Client: The target is the OriC-binding nucleoid-associated protein from Erwiniaceae.

Target sequence: MTVHDYLLKFRKVSSLDSLERLFDHLNYSLTDEQDIINMYRAADHRRAELVSGGRLFDLGQVPKSVWHYVV

Starting antibody Fv, numbered sequentially along each chain: VH: EVQLVESGGGLVQPGGSLRLSCSASGFSFSYSQMHWVRQVPGKGLVWISFTMHNGSYTAYADSVRGRFIISRDNAKNTLYLEMNNLRGEDTAVYYCARDFRGRFDWGQGTLVTVSS VL: DIQLTQSPDSLAVSLGERATINCKSSQSLDDIYLGRSKLNWYQQRPGQPPRLLIHWALIRASGVPDRFSGSGFGTDFTLTITSLQAEDVAIYYCQQSTFSRSTFGQGTKLEIK

Modelled complex:
């Protein structure tokens, strides 16, 4: 699956708590290196959206200042 | 608070073996990727090994591949490094590191000395 | 393999002054999907394990004084320490990590002049 495919999965949840539960499930179940890398990227992107009040960003378009708020 | 405590270091002769342990607490060990990094006294940090959270994938620096085996026991929250056929160049402080989104949290290190 | 080269290898700076440490990567560390760089900085005081200072090139780790800052993108990164204090005497390392591997710079020793 692509980064965008995983992002669409993460956009189905609207809280950091729900996101982290879905992330943990995928992180435990995935075994393909490229899928894991893509999933990790999507999860971080969604974390940035959620700390920005749920504002959606296109991939690569998260402002650098937003990353100060992502744990 | 992330805590990592390495143990099992000591003096060993060339060609000998040791097993290092790293006891982990303060985070979800079974969901965490883990590394070993070593540092020859007075020298820089050198990455040596990686394991996935479930142990399904491991990686090694060329200098240790075939001699060192990384493993983990998620039920005991413990990371291991089995070191075989030790050489003088393996003398170093060995650090256990938790990988959190590319960021390392470090233990205190355990010294391995390989000397005749 | 990604190589990281720090400069200088060592420097001496007066208390209260600014120290600048550079890290150059053999390959871009930018992640185009996230718009950030995968470069970290660590401090290692004598006799201690490394401590994370900066992650994603720009972001101070929790508990790190604001006199520490990171900058850069692509292949060129900088750690800046303003208002240098005695406790800042240490060796500083830059780090990159891919999924399953990591590389460290050779280290920069910082001393008080």
């Amino acid at each position: 699956m692509t980064v965008h495919d995983y992002l669409l999965k993460f956009r189905k949840v609207s809280s950091l708590d729900s996101l982290e539960r879905l992330f943990d499930h995928l992180n435990y179940s995935l075994t393909d290196e490229q899928d894991i890398i893509n999933m990790y990227r999507a999860a971080d992107h969604r974390r940035a959206e959620l700390v920005s009040g749920g504002r959606l960003f296109d991939l690569g378009q998260v402002p650098k200042s937003v990353w100060h708020y992502v744990v | 608070e992330v805590q990592l405590v390495e143990s099992g270091g000591g003096l060993v002769q060339p060609g000998g073996s040791l097993r290092l342990s790293c006891s982990a607490s303060g985070f979800s060990f079974s969901y965490s990727q883990m590394h070993w990094v070593r540092q020859v006294p007075g020298k820089g940090l050198v990455w040596i090994s990686f394991t996935m959270h479930n142990g399904s994938y491991t990686a090694y620096a060329d200098s240790v591949r075939g001699r060192f085996i990384i493993s983990r026991d998620n039920a005991k929250n413990t990371l291991y490094l089995e070191m075989n056929n030790l050489r003088g160049e393996d003398t170093a402080v060995y650090y256990c590191a938790r990988d959190f989104r590319g960021r390392f949290d470090w233990g205190q290190g355990t010294l391995v000395t390989v000397s005749s | 393999d990604i190589q990281l080269t720090q400069s200088p290898d060592s420097l001496a700076v007066s208390l209260g002054e600014r120290a600048t440490i550079n890290c150059k990567s053999s390959q871009s560390l930018d992640d185009i999907y996230l718009g950030r760089s995968k470069l970290n900085w660590y401090q290692q005081r004598p006799g201690q394990p490394p401590r994370l200072l900066i992650h994603w090139a720009l972001i101070r780790a929790s508990g790190v004084p604001d006199r520490f800052s990171g900058s850069g993108f692509g292949t060129d990164f900088t750690l800046t320490i303003t208002s240098l204090q005695a406790e800042d005497v240490a060796i500083y390392y830059c780090q990159q990590s891919t999924f399953s591997r990591s590389t460290f710079g050779q280290g920069t020793k910082l001393e008080i002049k």

Consultant: The structures are computed rather than measured, so every effect on binding is a prediction.

Client: Imagine the starting design with only heavy-chain Y57I changed. Tyr57 has no steady contact with the target. How does the predicted affinity compare?

Consultant: It is higher, so this variant becomes the template, the best design so far and the basis for the next step. Ile57 rests against target Glu33. The compact, branched side chain probably fits along the glutamate's carbon chain more readily than the ring does.

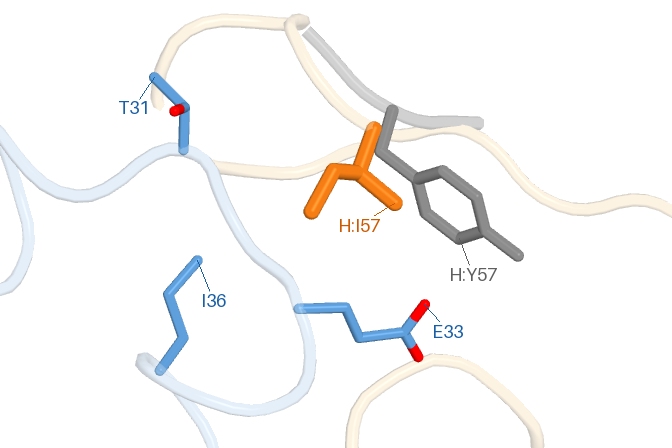
Heavy-chain Y57I, with the old side chain gray, the new one orange, and target Thr31, Glu33 and Ile36 blue. Here and below, any dashes link polar atoms that lie close in one sampled model; the description keeps to bonds found in a majority of the models.

Client: Light-chain Leu34 nestles among target Arg41, Asp44, His45 and Trp67, with a backbone hydrogen bond to Trp67. Would you expect L34P to loosen the hold?

Consultant: Yes, the predicted hold is far looser. Pro34 makes no lasting contact, and light-chain Tyr33 loses its backbone bond to target Gly60. Proline lacks an amide hydrogen and restricts the backbone, so it probably distorts the loop as well as removing leucine's packing.

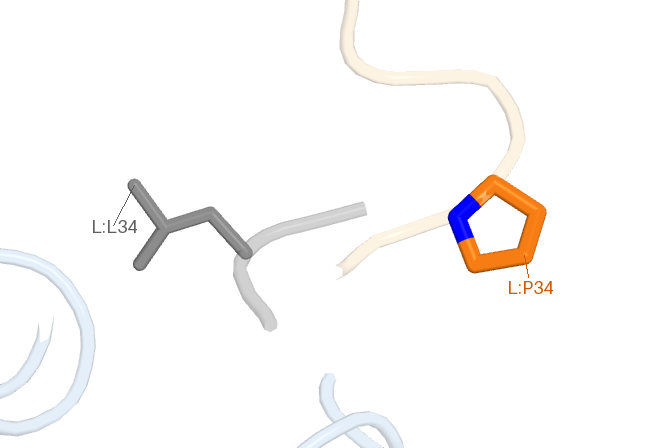
Light-chain L34P, with the old binder overlaid on the new pose and no target residue near enough to draw.

Client: Heavy-chain His53 lies against target Asn27 and hydrogen-bonds to its backbone. Heavy-chain Arg101 lies against target Arg47 and bonds to the backbone of target Val71. Is the H53Q plus R101L variant expected to bind less well?

Consultant: Yes, less well in the model. Gln53 keeps the Asn27 contacts and adds a hydrogen bond, while Leu101 only grazes target Asp44 and Arg47. Losing arginine's contacts may outweigh relief from two neighboring positive charges, but the mutations cannot be judged separately.

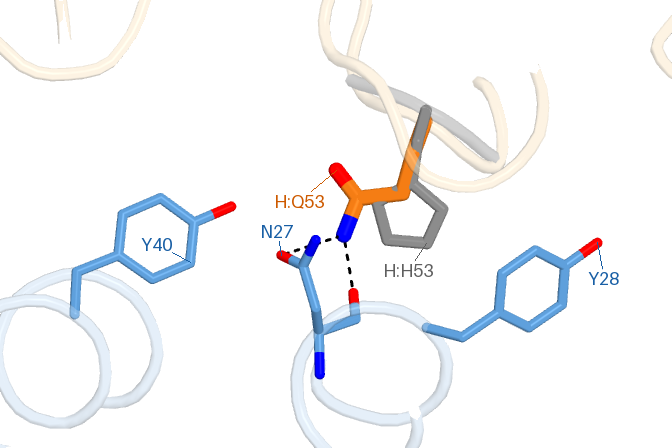
Heavy-chain H53Q beside target Asn27, Tyr28 and Tyr40.

Client: Light-chain Tyr33 leans on target Val3 and Arg41, and its backbone bonds to that of target Gly60. Should Y33H be avoided?

Consultant: Yes, predicted binding drops sharply. The variant cannot be placed reliably on the target, so its contacts are unknown. The smaller, more polar ring may be a poor substitute for tyrosine's broad surface.

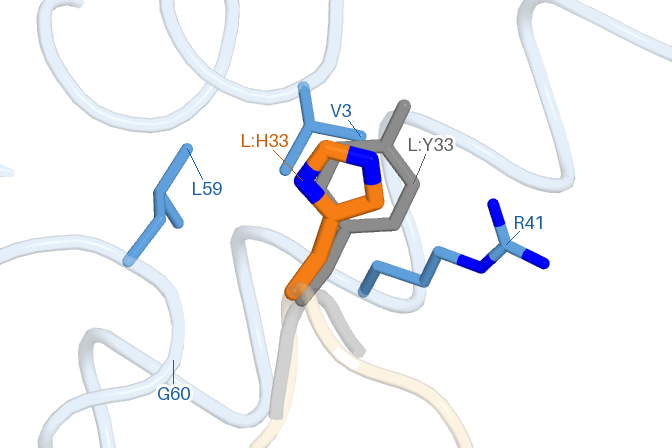
Light-chain Y33H with target Val3, Arg41, Leu59 and Gly60.

Client: Light-chain Phe99 touches target Glu33, Ile36, Ile37 and Tyr40. Picture the template with only F99R changed. How does its modelled affinity compare?

Consultant: It is much lower. The binder adopts a different pose, where Arg99 forms a salt bridge with target Glu20, touches target Asp24 and sits near target Arg47. The original patch is largely hydrophobic and probably accommodates a charged group poorly.

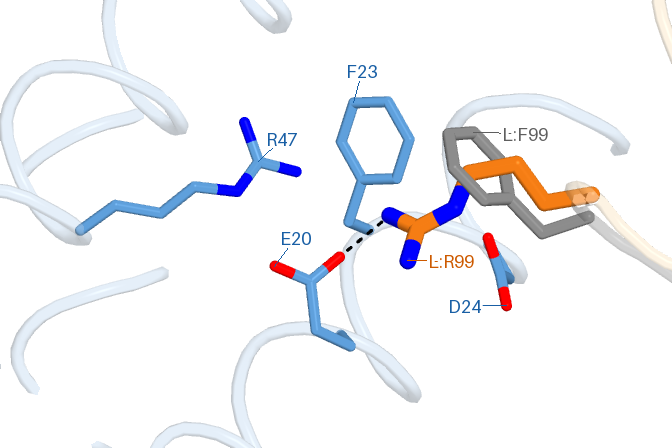
Light-chain F99R, with the old binder overlaid on the new pose, near target Glu20, Phe23, Asp24 and Arg47.

Client: Heavy-chain Tyr31 contacts target Asp24 and Tyr28, with a backbone bond to target Asn27. Light-chain Leu58 just brushes target Lys64 and His68. Would you expect Y31F with L58Q to loosen the hold?

Consultant: Yes, it is predicted to loosen. Phe31 keeps tyrosine's contacts, and Gln58 still brushes His68. Elsewhere, light-chain Leu34 loses its bond to target Trp67, and target Asp44 trades light-chain Arg36 for light-chain Trp56. These shifts do not clearly explain the loss or single out either mutation.

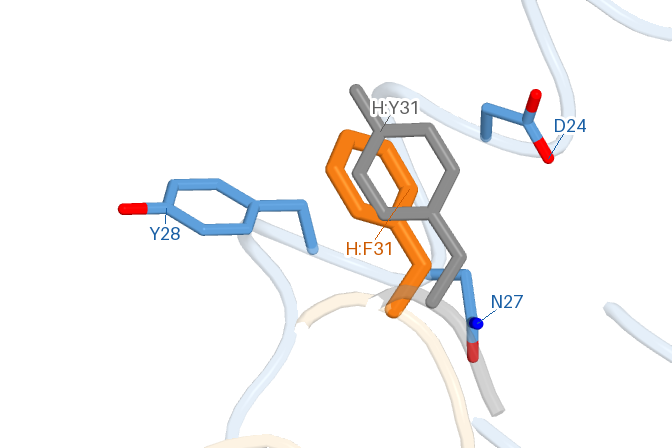
Heavy-chain Y31F beside target Asp24, Asn27 and Tyr28.

Client: This step pairs heavy-chain M52L with light-chain Y33E. Met52 rests on target Ile36, and Tyr33 on target Val3 and Arg41. Is the variant predicted to bind less well?

Consultant: Yes, far less well. Leu52 hardly reaches Ile36. Glu33 keeps the backbone bond to target Gly60 and forms a salt bridge with Arg41, but light-chain Leu34 loses target Asp44 and His45. A charge pair apparently cannot replace the lost packing, though either mutation could be responsible.

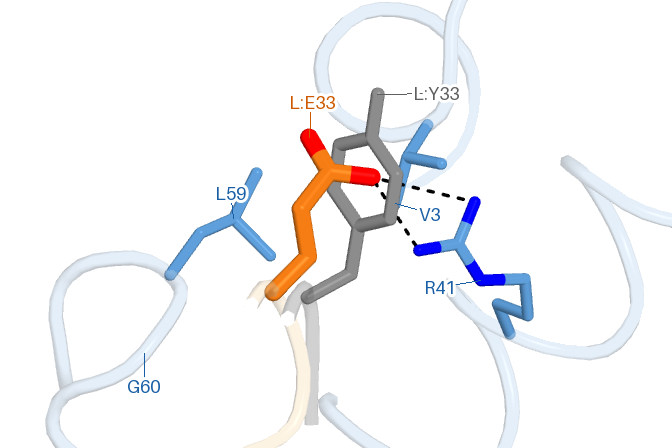
Light-chain Y33E with target Val3, Arg41, Leu59 and Gly60.

Client: Light-chain Arg36 lies against target Trp67 and Asp44, forming a salt bridge with the latter. Should R36N be avoided?

Consultant: No, it boosts predicted binding and joins the template. Asn36 only skims Trp67, and light-chain Lys38 is no longer close to target Arg41. Less crowding of positive charges may help, and the salt bridge may not have repaid the cost of immobilizing and desolvating a long arginine.

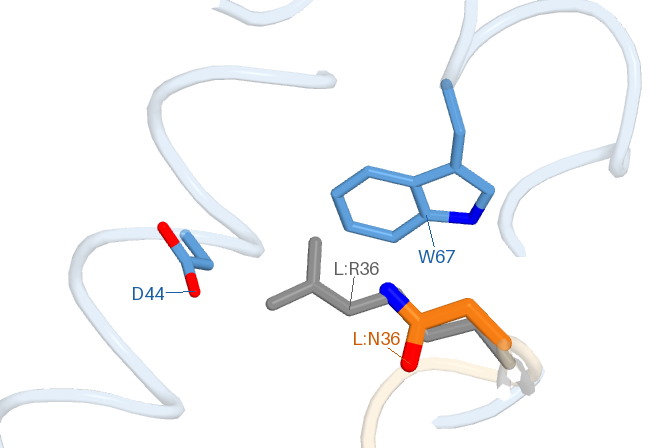
Light-chain R36N beside target Asp44 and Trp67.

Client: Imagine adding heavy-chain R103Y and light-chain L34V. Arg103 grazes target Val71, while Leu34 sits among target Arg41, Asp44, His45 and Trp67. How does the computed affinity compare?

Consultant: It is far lower than the template's. Tyr103 finds no steady partner, and Val34 loses His45 and the backbone bond to Trp67, although light-chain Lys38 gains a salt bridge with Asp44. Valine may be too short for this site, but the heavy-chain mutation could also contribute.

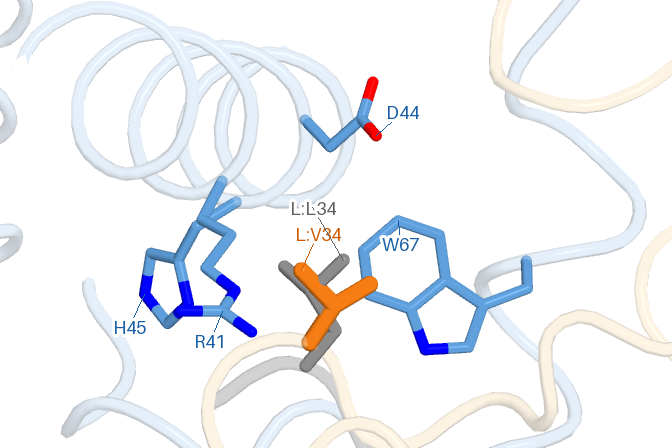
Light-chain L34V among target Arg41, Asp44, His45 and Trp67.

Client: Would you expect heavy-chain Y31K with light-chain F99L to loosen the hold? Tyr31 touches target Asp24 and Tyr28, and Phe99 covers target Glu33, Ile36, Ile37 and Tyr40.

Consultant: No, the predicted hold tightens, and both mutations carry forward. Lys31 forms a salt bridge with Asp24, Leu99 covers the same patch as phenylalanine, and light-chain Ser100 gains a hydrogen bond to target Glu33. Charge pairing and a snugger hydrophobic fit are both plausible, so neither mutation earns sole credit.

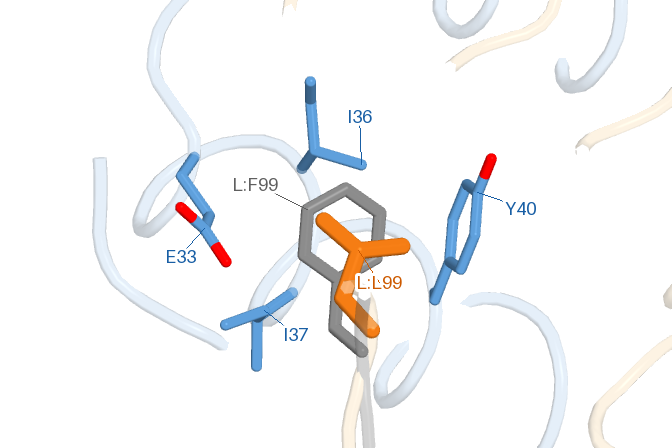
Light-chain F99L against target Glu33, Ile36, Ile37 and Tyr40.

Client: Heavy-chain Thr58 makes no consistent target contact. Is the T58I variant expected to bind less well?

Consultant: No, about as well in the model, so the template stays. Ile58 also finds no partner, which probably explains the indifference.

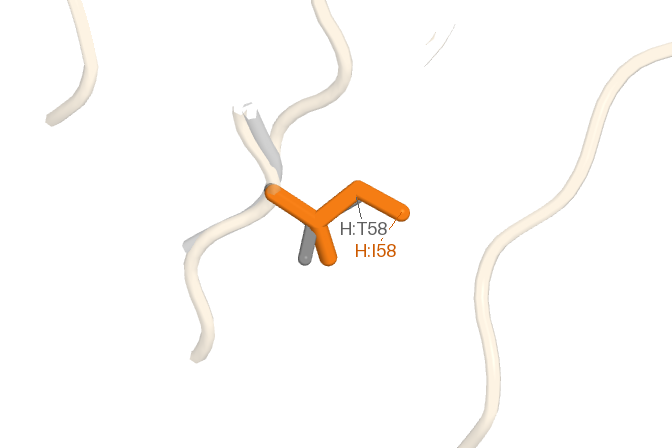
Heavy-chain T58I, with no target residue near enough to draw.

Client: Light-chain Asn36 only skims target Trp67. Should N36V be avoided?

Consultant: No, predicted binding improves, and Val36 enters the template. It settles against Trp67, although light-chain Trp56 loses contact with target Val70. A small hydrophobic side chain probably suits the indole ring better than a polar amide or a long, charged arginine.

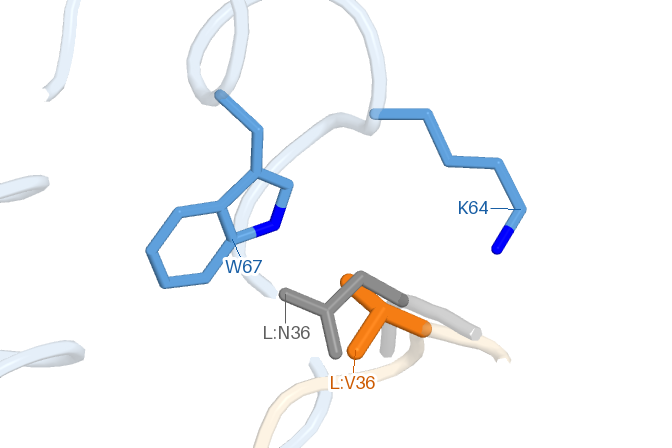
Light-chain N36V beside target Lys64 and Trp67.

Client: Suppose the only change is light-chain L58N, where leucine brushes target Lys64 and His68. How does the predicted affinity compare?

Consultant: It is roughly unchanged, and the template keeps leucine. Asn58 makes only glancing contact with His68, suggesting that this position contributes little.

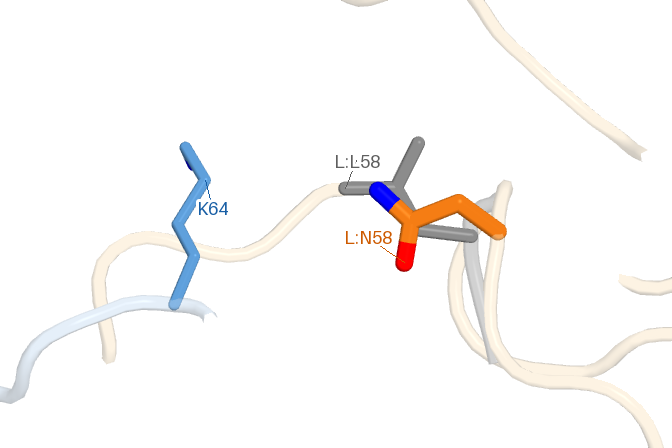
Light-chain L58N near target Lys64.

Client: Light-chain Leu99 covers target Glu33, Ile36, Ile37 and Tyr40. Would you expect L99T to loosen the hold?

Consultant: Yes, the modelled hold loosens. Thr99 has no stable contact, and light-chain Ser100 loses its bond to target Glu33. Threonine is probably too short and polar for a patch that leucine and phenylalanine both reach.

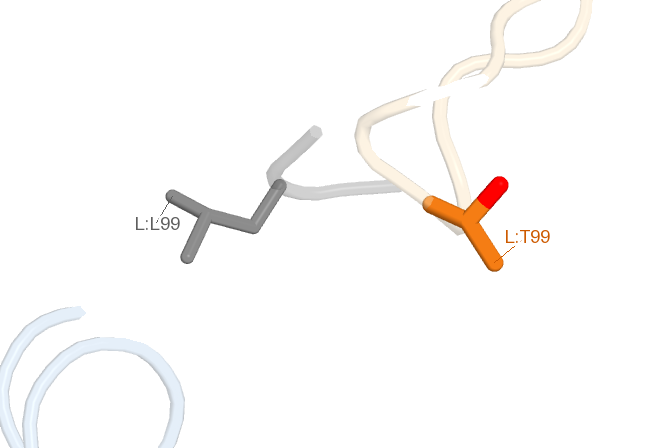
Light-chain L99T, with the old binder overlaid on the new pose and no target residue within drawing range.

Client: Light-chain Ile59 rests on target Trp67 and His68. Is the I59V variant predicted to bind less well?

Consultant: No, about as well, and the template stands. Val59 keeps both contacts, while light-chain Leu58 settles against target Lys64. Isoleucine's extra carbon seems dispensable.

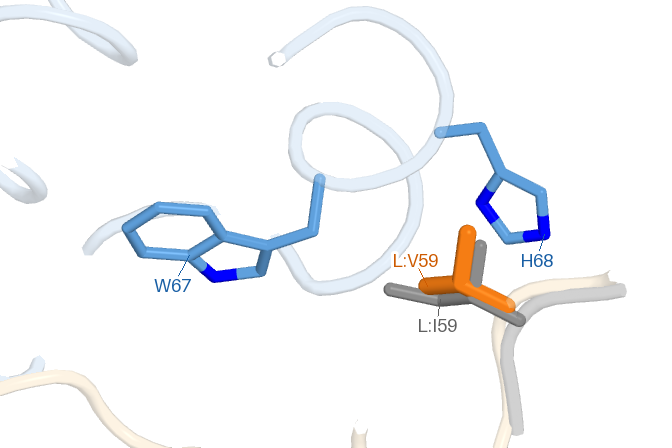
Light-chain I59V beside target Trp67 and His68.

Client: Should light-chain L58G be avoided? It removes the side chain that brushes target Lys64 and His68.

Consultant: Not necessarily; it is predicted to be neutral, and is not carried forward. Gly58 still grazes His68. As with asparagine, the result suggests that the interface depends little on this leucine.

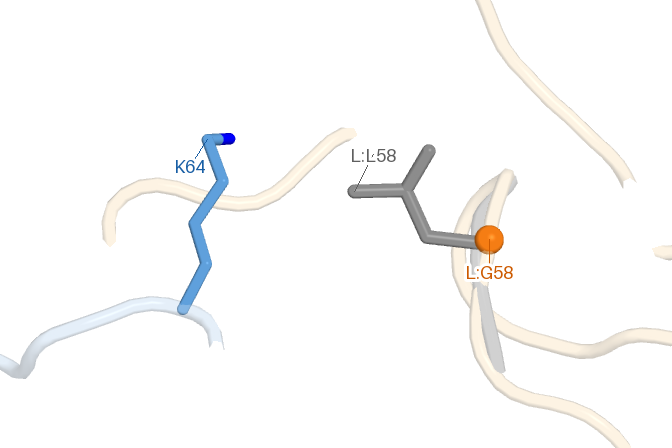
Light-chain L58G near target Lys64.

Client: Imagine the template with only light-chain L34F changed. Leu34 contacts target Arg41, Asp44, His45 and Trp67. How does the expected affinity compare?

Consultant: It is lower. Phe34 keeps only Asp44 and Trp67. Despite some new packing elsewhere, light-chain Tyr33 and Gly35 lose their backbone bonds to target Gly60 and Lys64, respectively. The ring is probably too bulky to fit without displacing the loop.

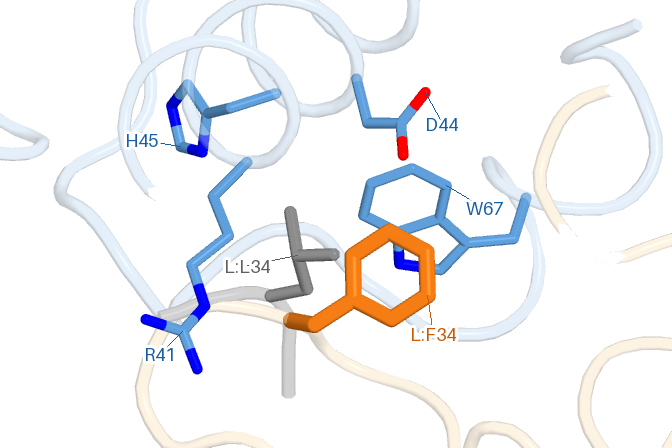
Light-chain L34F among target Arg41, Asp44, His45 and Trp67.

Client: Which design is best overall?

Consultant: The one carrying heavy-chain Y31K and Y57I with light-chain R36V and F99L. It is predicted to bind far better than the start, and its interface is modelled with confidence.

Final sequence: VH: EVQLVESGGGLVQPGGSLRLSCSASGFSFSKSQMHWVRQVPGKGLVWISFTMHNGSITAYADSVRGRFIISRDNAKNTLYLEMNNLRGEDTAVYYCARDFRGRFDWGQGTLVTVSS VL: DIQLTQSPDSLAVSLGERATINCKSSQSLDDIYLGVSKLNWYQQRPGQPPRLLIHWALIRASGVPDRFSGSGFGTDFTLTITSLQAEDVAIYYCQQSTLSRSTFGQGTKLEIK

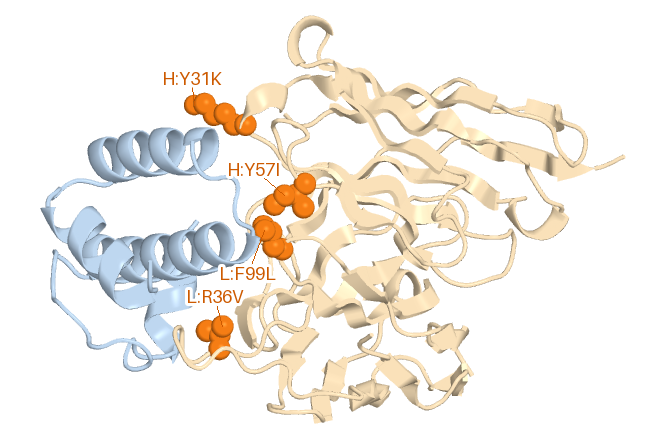
The whole final complex, with the target pale blue, the binder pale orange and side chains that differ from the start as orange spheres.

Client: What does this target want from a binder?

Consultant: The predictions favor well-fitted packing from the light chain. That means tyrosine at 33 against target Val3 and Arg41, and leucine at 34 among target Arg41, Asp44, His45 and Trp67. They also favor a small hydrophobic residue at light-chain 36 beside Trp67, and a larger one, such as leucine, at light-chain 99 over target Ile36, Ile37 and Tyr40.

On the heavy chain, they favor isoleucine at 57 against target Glu33. The best design also has heavy-chain Lys31 paired with target Asp24, Met52 on target Ile36, His53 on target Asn27, and Arg101 reaching target Glu20 and Val71, though these positions change only in paired mutations.

Position 58 on either chain tolerates the single mutations tried, as does light-chain 59. The predictions argue against reshaping light-chain Leu34, replacing light-chain Tyr33 with a smaller polar residue, or putting a charged or short polar side chain at light-chain 99. At those sites, a close fit appears to matter more than a new salt bridge.